# Side-chain changes in a nanobody against a winged helix-turn-helix protein

The target is a bacterial winged helix-turn-helix domain-containing protein.

Target sequence: MLTHIGITAGEIWQYLDQKESATLDELVRNIKKPRELVLMSLGWLSREGHVSVGDEHSNYVARLSSSSHA

Starting nanobody, numbered sequentially along the chain: QVQLQESGGGLEQAGDSLRLSCAASGLTHSTNAMGWFRQAPGKEREFVAYIILSDGSTYYTNSVKGRFTISRDNAKNTVYLQMNSLKPEDTAVYYCARGPFELDLENEEFYVYWGQGTQVTVSS

Folding the sequences together gives this model.
């Protein structure tokens, strides 16, 4: 996995830890990284079980997942 | 808000021991990785050790391996760094850090919460 994806994943994770949830657009605005990197990092976070991404009212919304711990 | 607080720093003589603590408060989600980093005057901050809090597995930079031991007390949200056989080159500000991932943990950029640091000074 690229180091840049992991660093960006940490920024997204911390943002969600503070904000509870965010849309993709909110993440792109607030994480000062390219949209493509934010998307790749969300994909990695979801695959690893750290984040869930739902479709809420025609928006993708990310939240921290409790599945990352027992 | 999440806060990490280091404690236990001080002035020691070469060959002595010192135990650092890092207590966490305000955690709302799991940060399963914890690391110790240090910064000597005029140098970049460098990796010292990490622990995976869920299973207790550890990793150390070569210069401290065999002398330093990282351990945990998950009930207290506290991690310790036992520093034995101290050397003058161990003189630095020591930082604890926590992150949610078990990936590339020697790289400080993978840690999302940081303490303010505690000074350790080792005289010859």
């Amino acid at each position: 996995m690229l180091t840049h994806i992991g660093i960006t994943a940490g920024e997204i994770w911390q943002y969600l830890d503070q904000k509870e949830s965010a849309t993709l657009d909110e993440l792109v605005r607030n994480i000062k990284k390219p949209r493509e990197l934010v998307l790749m990092s969300l994909g990695w976070l979801s695959r690893e079980g750290h984040v869930s991404v739902g479709d809420e009212h025609s928006n993708y919304v990310a939240r921290l997942s409790s599945s990352s711990h027992a | 808000q999440v806060q990490l607080q280091e404690s236990g720093g001080g002035l020691e003589q070469a060959g002595d021991s010192l135990r650092l603590s890092c207590a966490a408060s305000g955690l709302t989600h799991s940060t399963n990785a914890m690391g110790w980093f240090r910064q000597a005057p005029g140098k970049e901050r460098e990796f010292v050790a990490y622990i995976i809090l869920s299973d207790g597995s550890t990793y150390y930079t070569n210069s401290v391996k065999g002398r330093f031991t990282i351990s945990r007390d998950n009930a207290k949200n506290t991690v310790y760094l036992q520093m034995n056989s101290l050397k003058p080159e161990d003189t630095a500000v020591y930082y604890c850090a926590r992150g949610p991932f078990e990936l590339d943990l020697e790289n400080e950029e993978f840690y999302v919460y940081w303490g303010q640091g505690t000074q350790v000074t080792v005289s010859s």

All structures and binding outcomes described here are computed predictions, not measurements.

Trial 1. T31S and E109N together make a poorer predicted binder than the starting design. In CDR1, T31 rests against target W13, a contact that serine, one methyl group smaller, fails to hold. In CDR3, N109 still meets target I7, but binder F101 loses W13 and binder F110 loses I7. Thinner nonpolar packing may explain the result, and the starting design is retained.

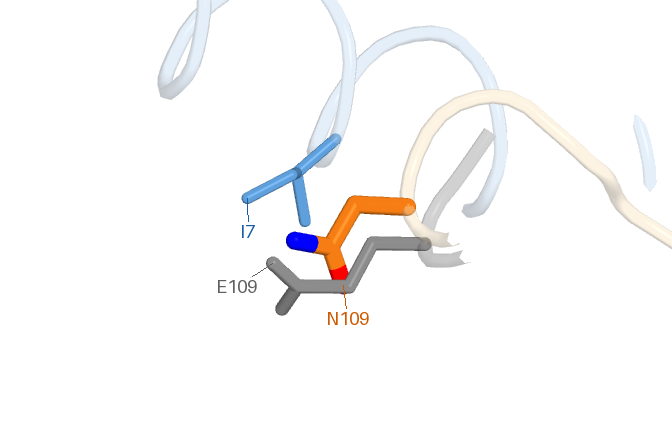
E109N beside target I7, with the old side chain in gray, the new one in orange and the target in blue. Throughout, dashed lines are the polar contacts of just the one model drawn; the text counts only contacts that most of the models share.

Trial 2. T28P, S30Y and F101A bring a large predicted loss. Before the changes, T28 hydrogen-bonds to target D17, S30 grazes target W13 and S68, and F101 lies among target A9, G10, W13, W44, L45 and H50. Proline lacks threonine's hydroxyl, tyrosine adds bulk, and alanine removes the ring from a largely nonpolar pocket. Any of these could matter, and the variant cannot be placed reliably.

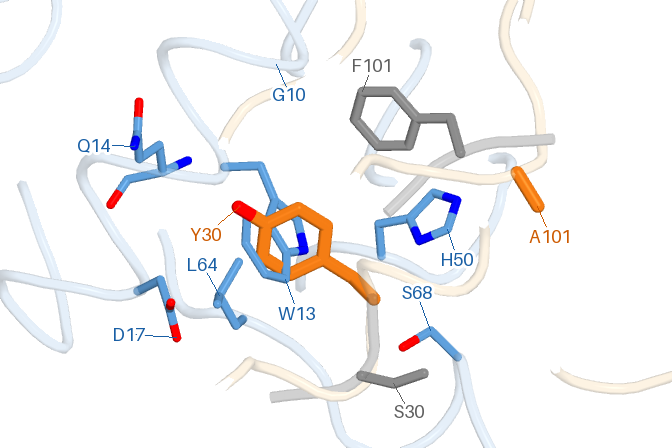
S30Y and F101A overlaid on the earlier pose, near target G10, W13, H50 and S68.

Trial 3. F101L, L103Y and E109S, all in CDR3, are disfavored by the calculation. Leucine keeps position 101 hydrophobic but lacks a flat aromatic face. Tyrosine enlarges a side chain that only brushes target W44, and serine shortens one that reaches target I7. The resulting pose is too uncertain to show new contacts.

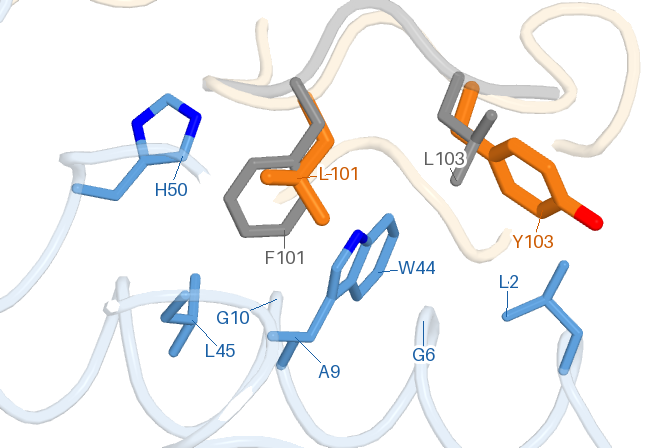
F101L and L103Y with target A9, G10, W44, L45 and H50.

Trial 4. L103E alone is inferior by the score. It replaces a leucine at the edge of target W44 with a carboxylate near target E48, suggesting repulsion in this pose. Binder E109 gains contact with target T3, but F110 loses T3 and I7, and V112 loses its backbone hydrogen bond to target Q14. The starting design remains the best design so far.

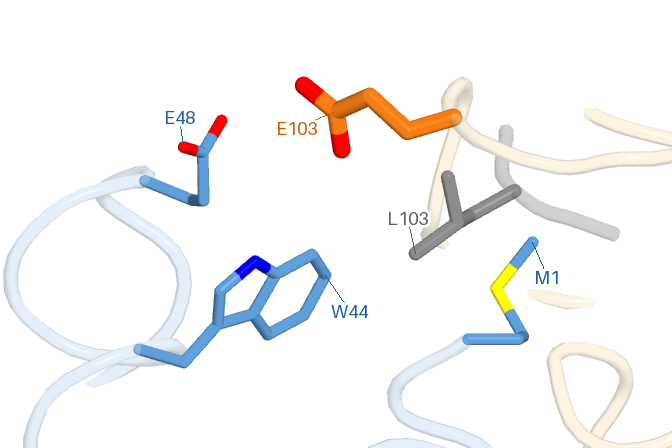
L103E with target M1, W44 and E48.

Trial 5. F101Y and Y113R are predicted to destabilize the complex greatly, leaving no dependable pose. The added hydroxyl at 101 may crowd the pocket. Y113 in CDR3 lies against target W13 and Q14 and hydrogen-bonds to D17; arginine could pair with that aspartate, but gives up the ring.

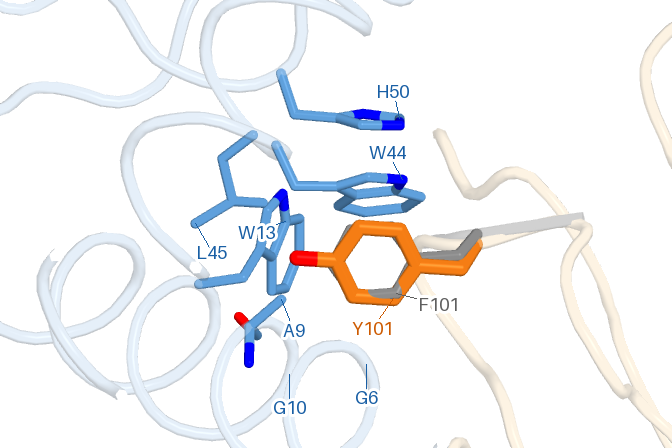
F101Y superimposed on the earlier pose, among target G6, A9, G10, W13, W44, L45 and H50.

Trial 6. M34S and E102D yield a predicted gain. Neither position 34 in CDR1 nor 102 in CDR3 touches the target consistently, before or after. The shorter side chains might affect how the loops sit, but the contacts offer no explanation. Both changes are carried forward.

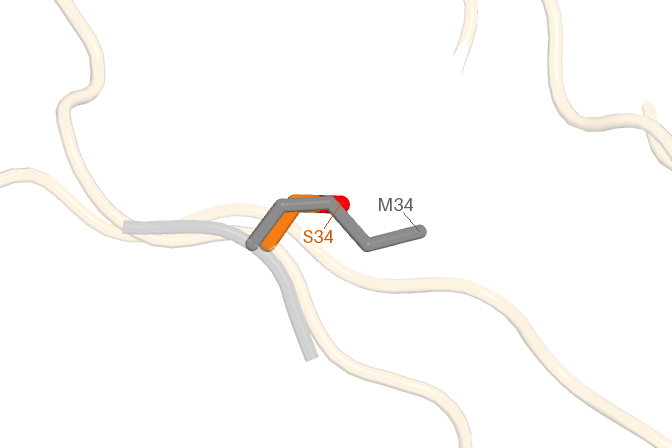
M34S, with no target residue near enough to be drawn.

Trial 7. D104K is superior by the score to the best design so far. In CDR3, aspartate only skims target T3, whereas lysine settles against it. The longer hydrocarbon stem plausibly supplies this contact, although reversing the charge may also help. The change is kept.

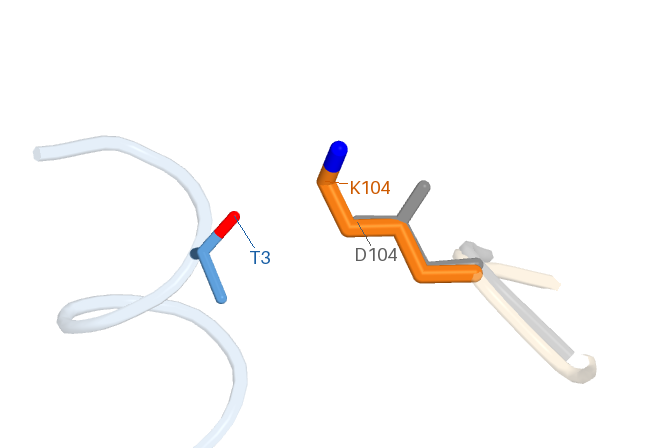
D104K beside target T3.

Trial 8. E109R, F110L and V112Q make a much poorer predicted binder, whose placement is uncertain. The original residues follow the target's first helix: E109 at I7, F110 across T3, G6 and I7, and V112 across G10, W13 and Q14. The helix glycines leave a shallow surface that may suit a flat ring and a compact valine better than leucine and a long, polar glutamine.

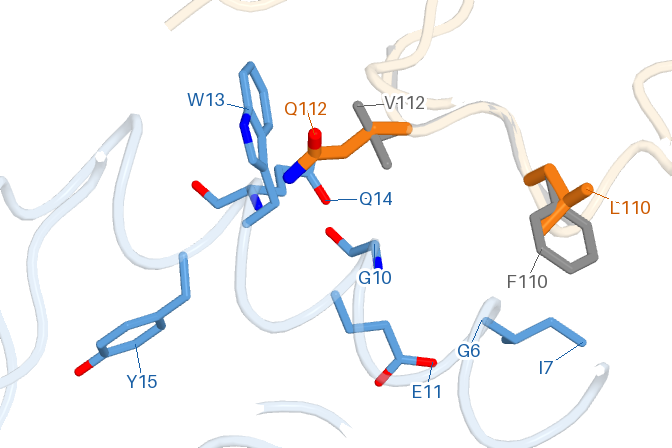
V112Q and F110L overlaid on the earlier pose, along target G6, I7, G10, W13 and Q14.

Trial 9. L103E, now added to the design carrying S34, D102 and K104, produces a large predicted loss. Glutamate preserves leucine's contact with target W44 but again approaches target E48. Binder K104 loses target T3, and F110 loses T3 and I7. As in trial 4, nearby like charges accompany a loosening of F110, so the change may disturb the loop beyond its own position.

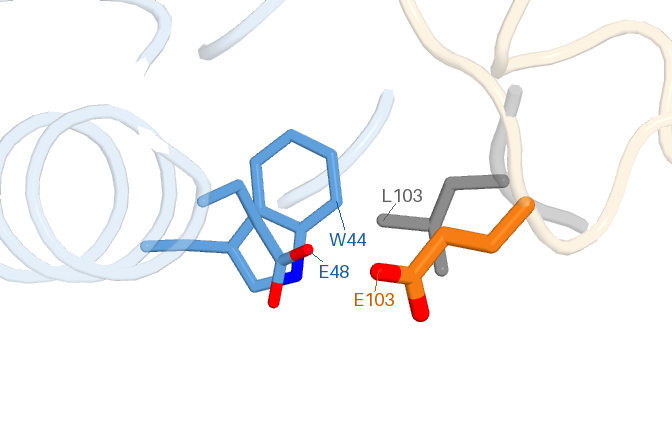
L103E near target W44 and E48, with the old binder overlaid on the new pose.

Trial 10. F110M and V112L are strongly disfavored by the calculation. Both preserve hydrophobicity, yet no reliable pose emerges. Flexible methionine replaces the ring over target G6 and I7, while leucine lengthens the side chain over target G10 and W13. Shape therefore seems to matter along this helix, though the two effects cannot be separated.

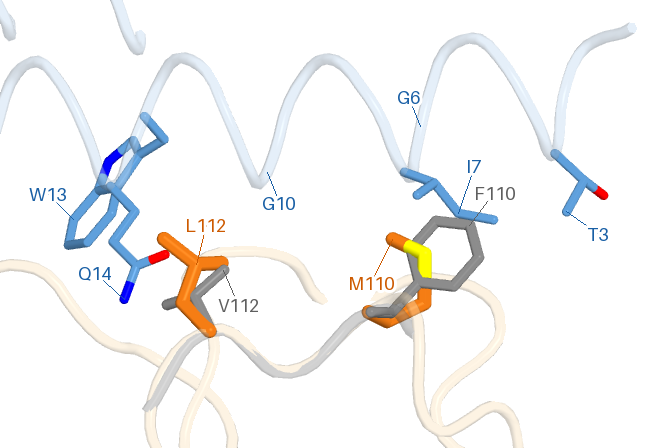
V112L and F110M superimposed on the earlier pose, with target T3, G6, I7, G10, W13 and Q14.

Trial 11. H29K, P100N and F101I are far inferior by the score. Binder H29 touches target W13 and the strand residue L64 and hydrogen-bonds to D17; P100 and F101 also lean on W13. The changes remove these rings around the tryptophan, probably costing both packing and loop rigidity. The variant's position on the target is unresolved.

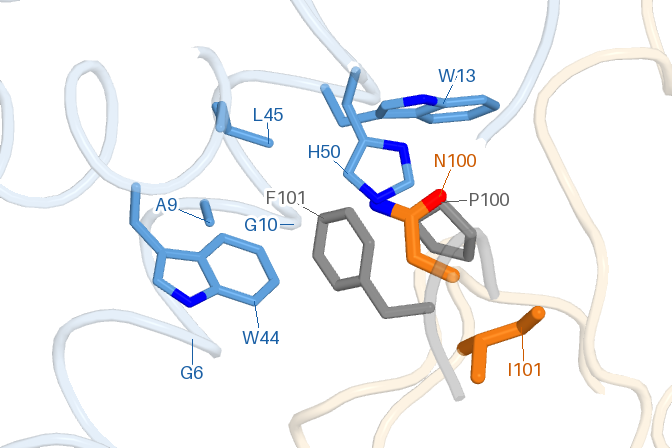
F101I and P100N overlaid on the earlier pose, near target G10, W13, W44 and H50.

Trial 12. T28R, H29L and E109I are predicted to destabilize the complex markedly. R28 forms a salt bridge with target D17 and a hydrogen bond to its backbone, and I109 touches target T3 as well as I7. However, L29 keeps only target L64, giving up W13 and D17, while binder K104 loses T3 and F110 loses T3 and I7. The new interactions apparently fail to repay those lost.

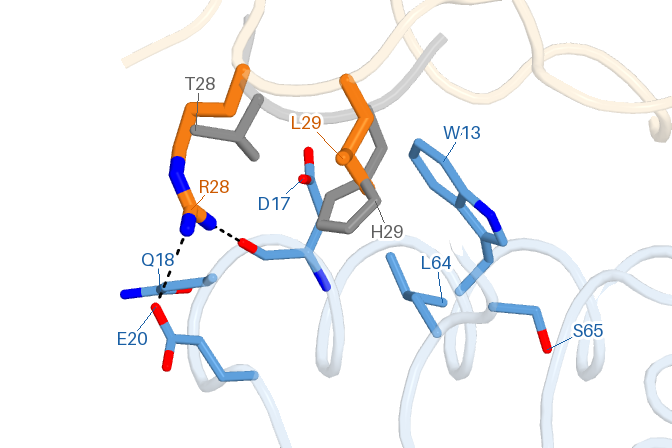
H29L and T28R with target W13, D17 and L64.

Trial 13. F101E and F110M give a steep predicted loss, with no trustworthy pose. Both CDR3 phenylalanines are removed, one from the pocket beside target W44 and L45 and one from the surface at target G6 and I7. Burying glutamate in that pocket would probably carry an additional desolvation cost.

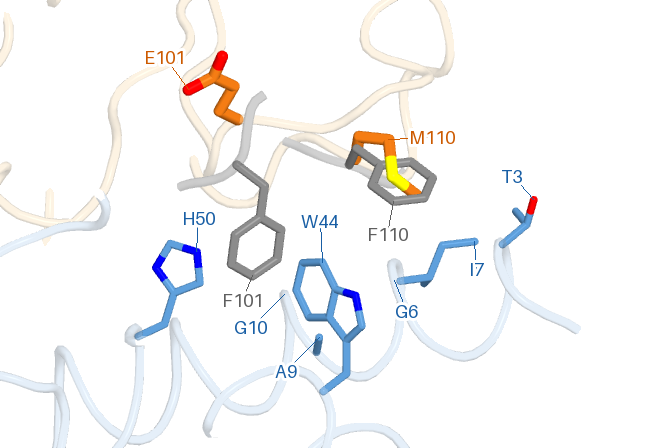
F101E and F110M overlaid on the earlier pose, with target G6, I7, A9, G10, W44 and H50.

Trial 14. N32Q, G99A and L103E make a better predicted binder. Q32 in CDR1 now just reaches target H50, while A99, like the glycine before it, has no steady contact. E103 lies against target M1 as well as W44, with no close approach to E48 apparent. Binder F110 keeps its contacts and adds M1, although K104 loses target T3. Since L103E alone was disfavored, its companions may reposition CDR3 to accommodate it, but no single change can be credited. All three are carried forward.

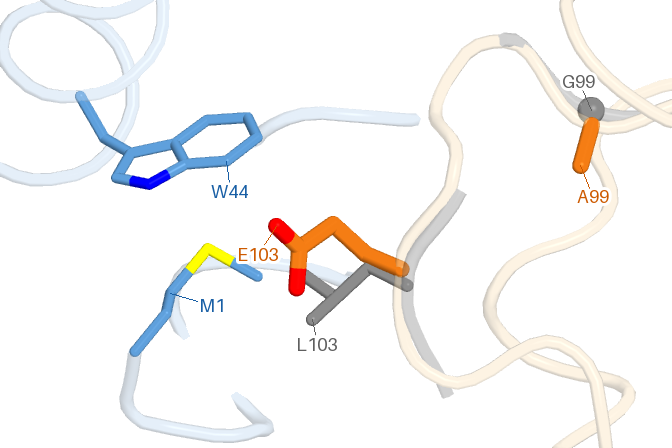
L103E and G99A with target M1 and W44.

Trial 15. L27S and F110M are heavily disfavored against the best design so far. L27 in CDR1 has only a glancing contact with target A70, whereas F110 spans target M1, T3, G6 and I7. Losing the ring is the likelier cause, though L27 could support its own loop. The modelled pose is unreliable.

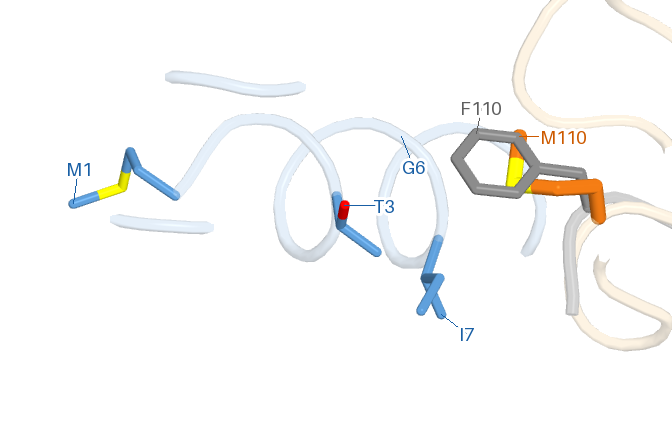
F110M with target M1, T3, G6 and I7.

Trial 16. T28L, F101R and F110S result in a far poorer predicted binder that cannot be confidently positioned. Leucine cannot reproduce the hydroxyl's hydrogen bond to target D17, arginine brings charge to the nonpolar pocket, and serine is too small to cover the surface beneath binder F110. All three may contribute.

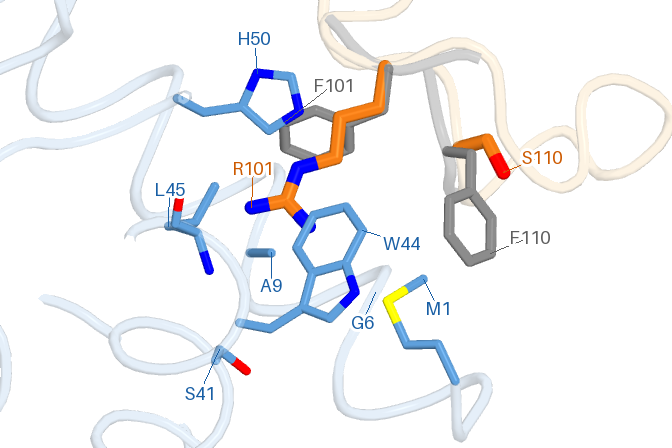
F101R and F110S superimposed on the earlier pose, near target M1, G6, A9, W44, L45 and H50.

The best design overall comes from trial 14 and carries N32Q, M34S, G99A, E102D, L103E and D104K. It is far superior to the start by the score, with a confidently predicted interface.

Final sequence: QVQLQESGGGLEQAGDSLRLSCAASGLTHSTQASGWFRQAPGKEREFVAYIILSDGSTYYTNSVKGRFTISRDNAKNTVYLQMNSLKPEDTAVYYCARAPFDEKLENEEFYVYWGQGTQVTVSS

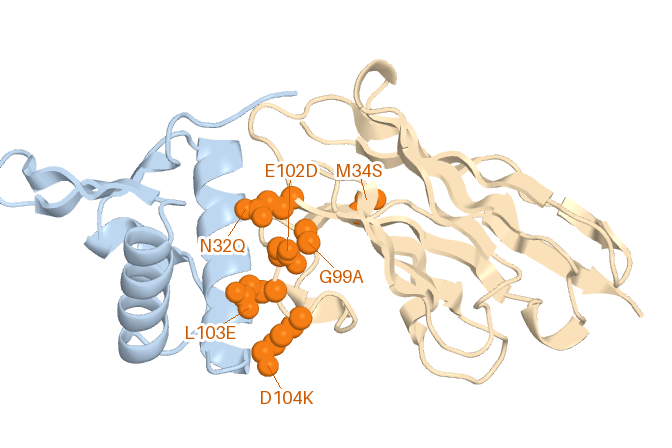
The final complex, with the target in pale blue, the binder in pale orange and side chains that differ from the start as orange spheres.

The predictions favor a binder that covers the target's first helix and the adjoining pocket with closely fitting nonpolar side chains. Binder F101 fills the pocket formed by target A9, G10, W13, W44, L45 and H50, and F110 covers target M1, T3, G6 and I7, with E109 alongside. Every variant replacing either phenylalanine is disfavored, although each includes other changes. Compact V112 fits over target G10 and hydrogen-bonds through its backbone to Q14. Binder H29, T31, P100 and Y113 surround target W13, while T28, H29 and Y113 offer hydrogen bonds to target D17.

The favored changes leave this core intact and fall at its margins or away from the target, including lysine at 104 and, with Q32 and A99, glutamate at 103. The predictions argue against trading away the core's rings, placing a carboxylate close to target E48, or gaining a new contact while loosening binder F110.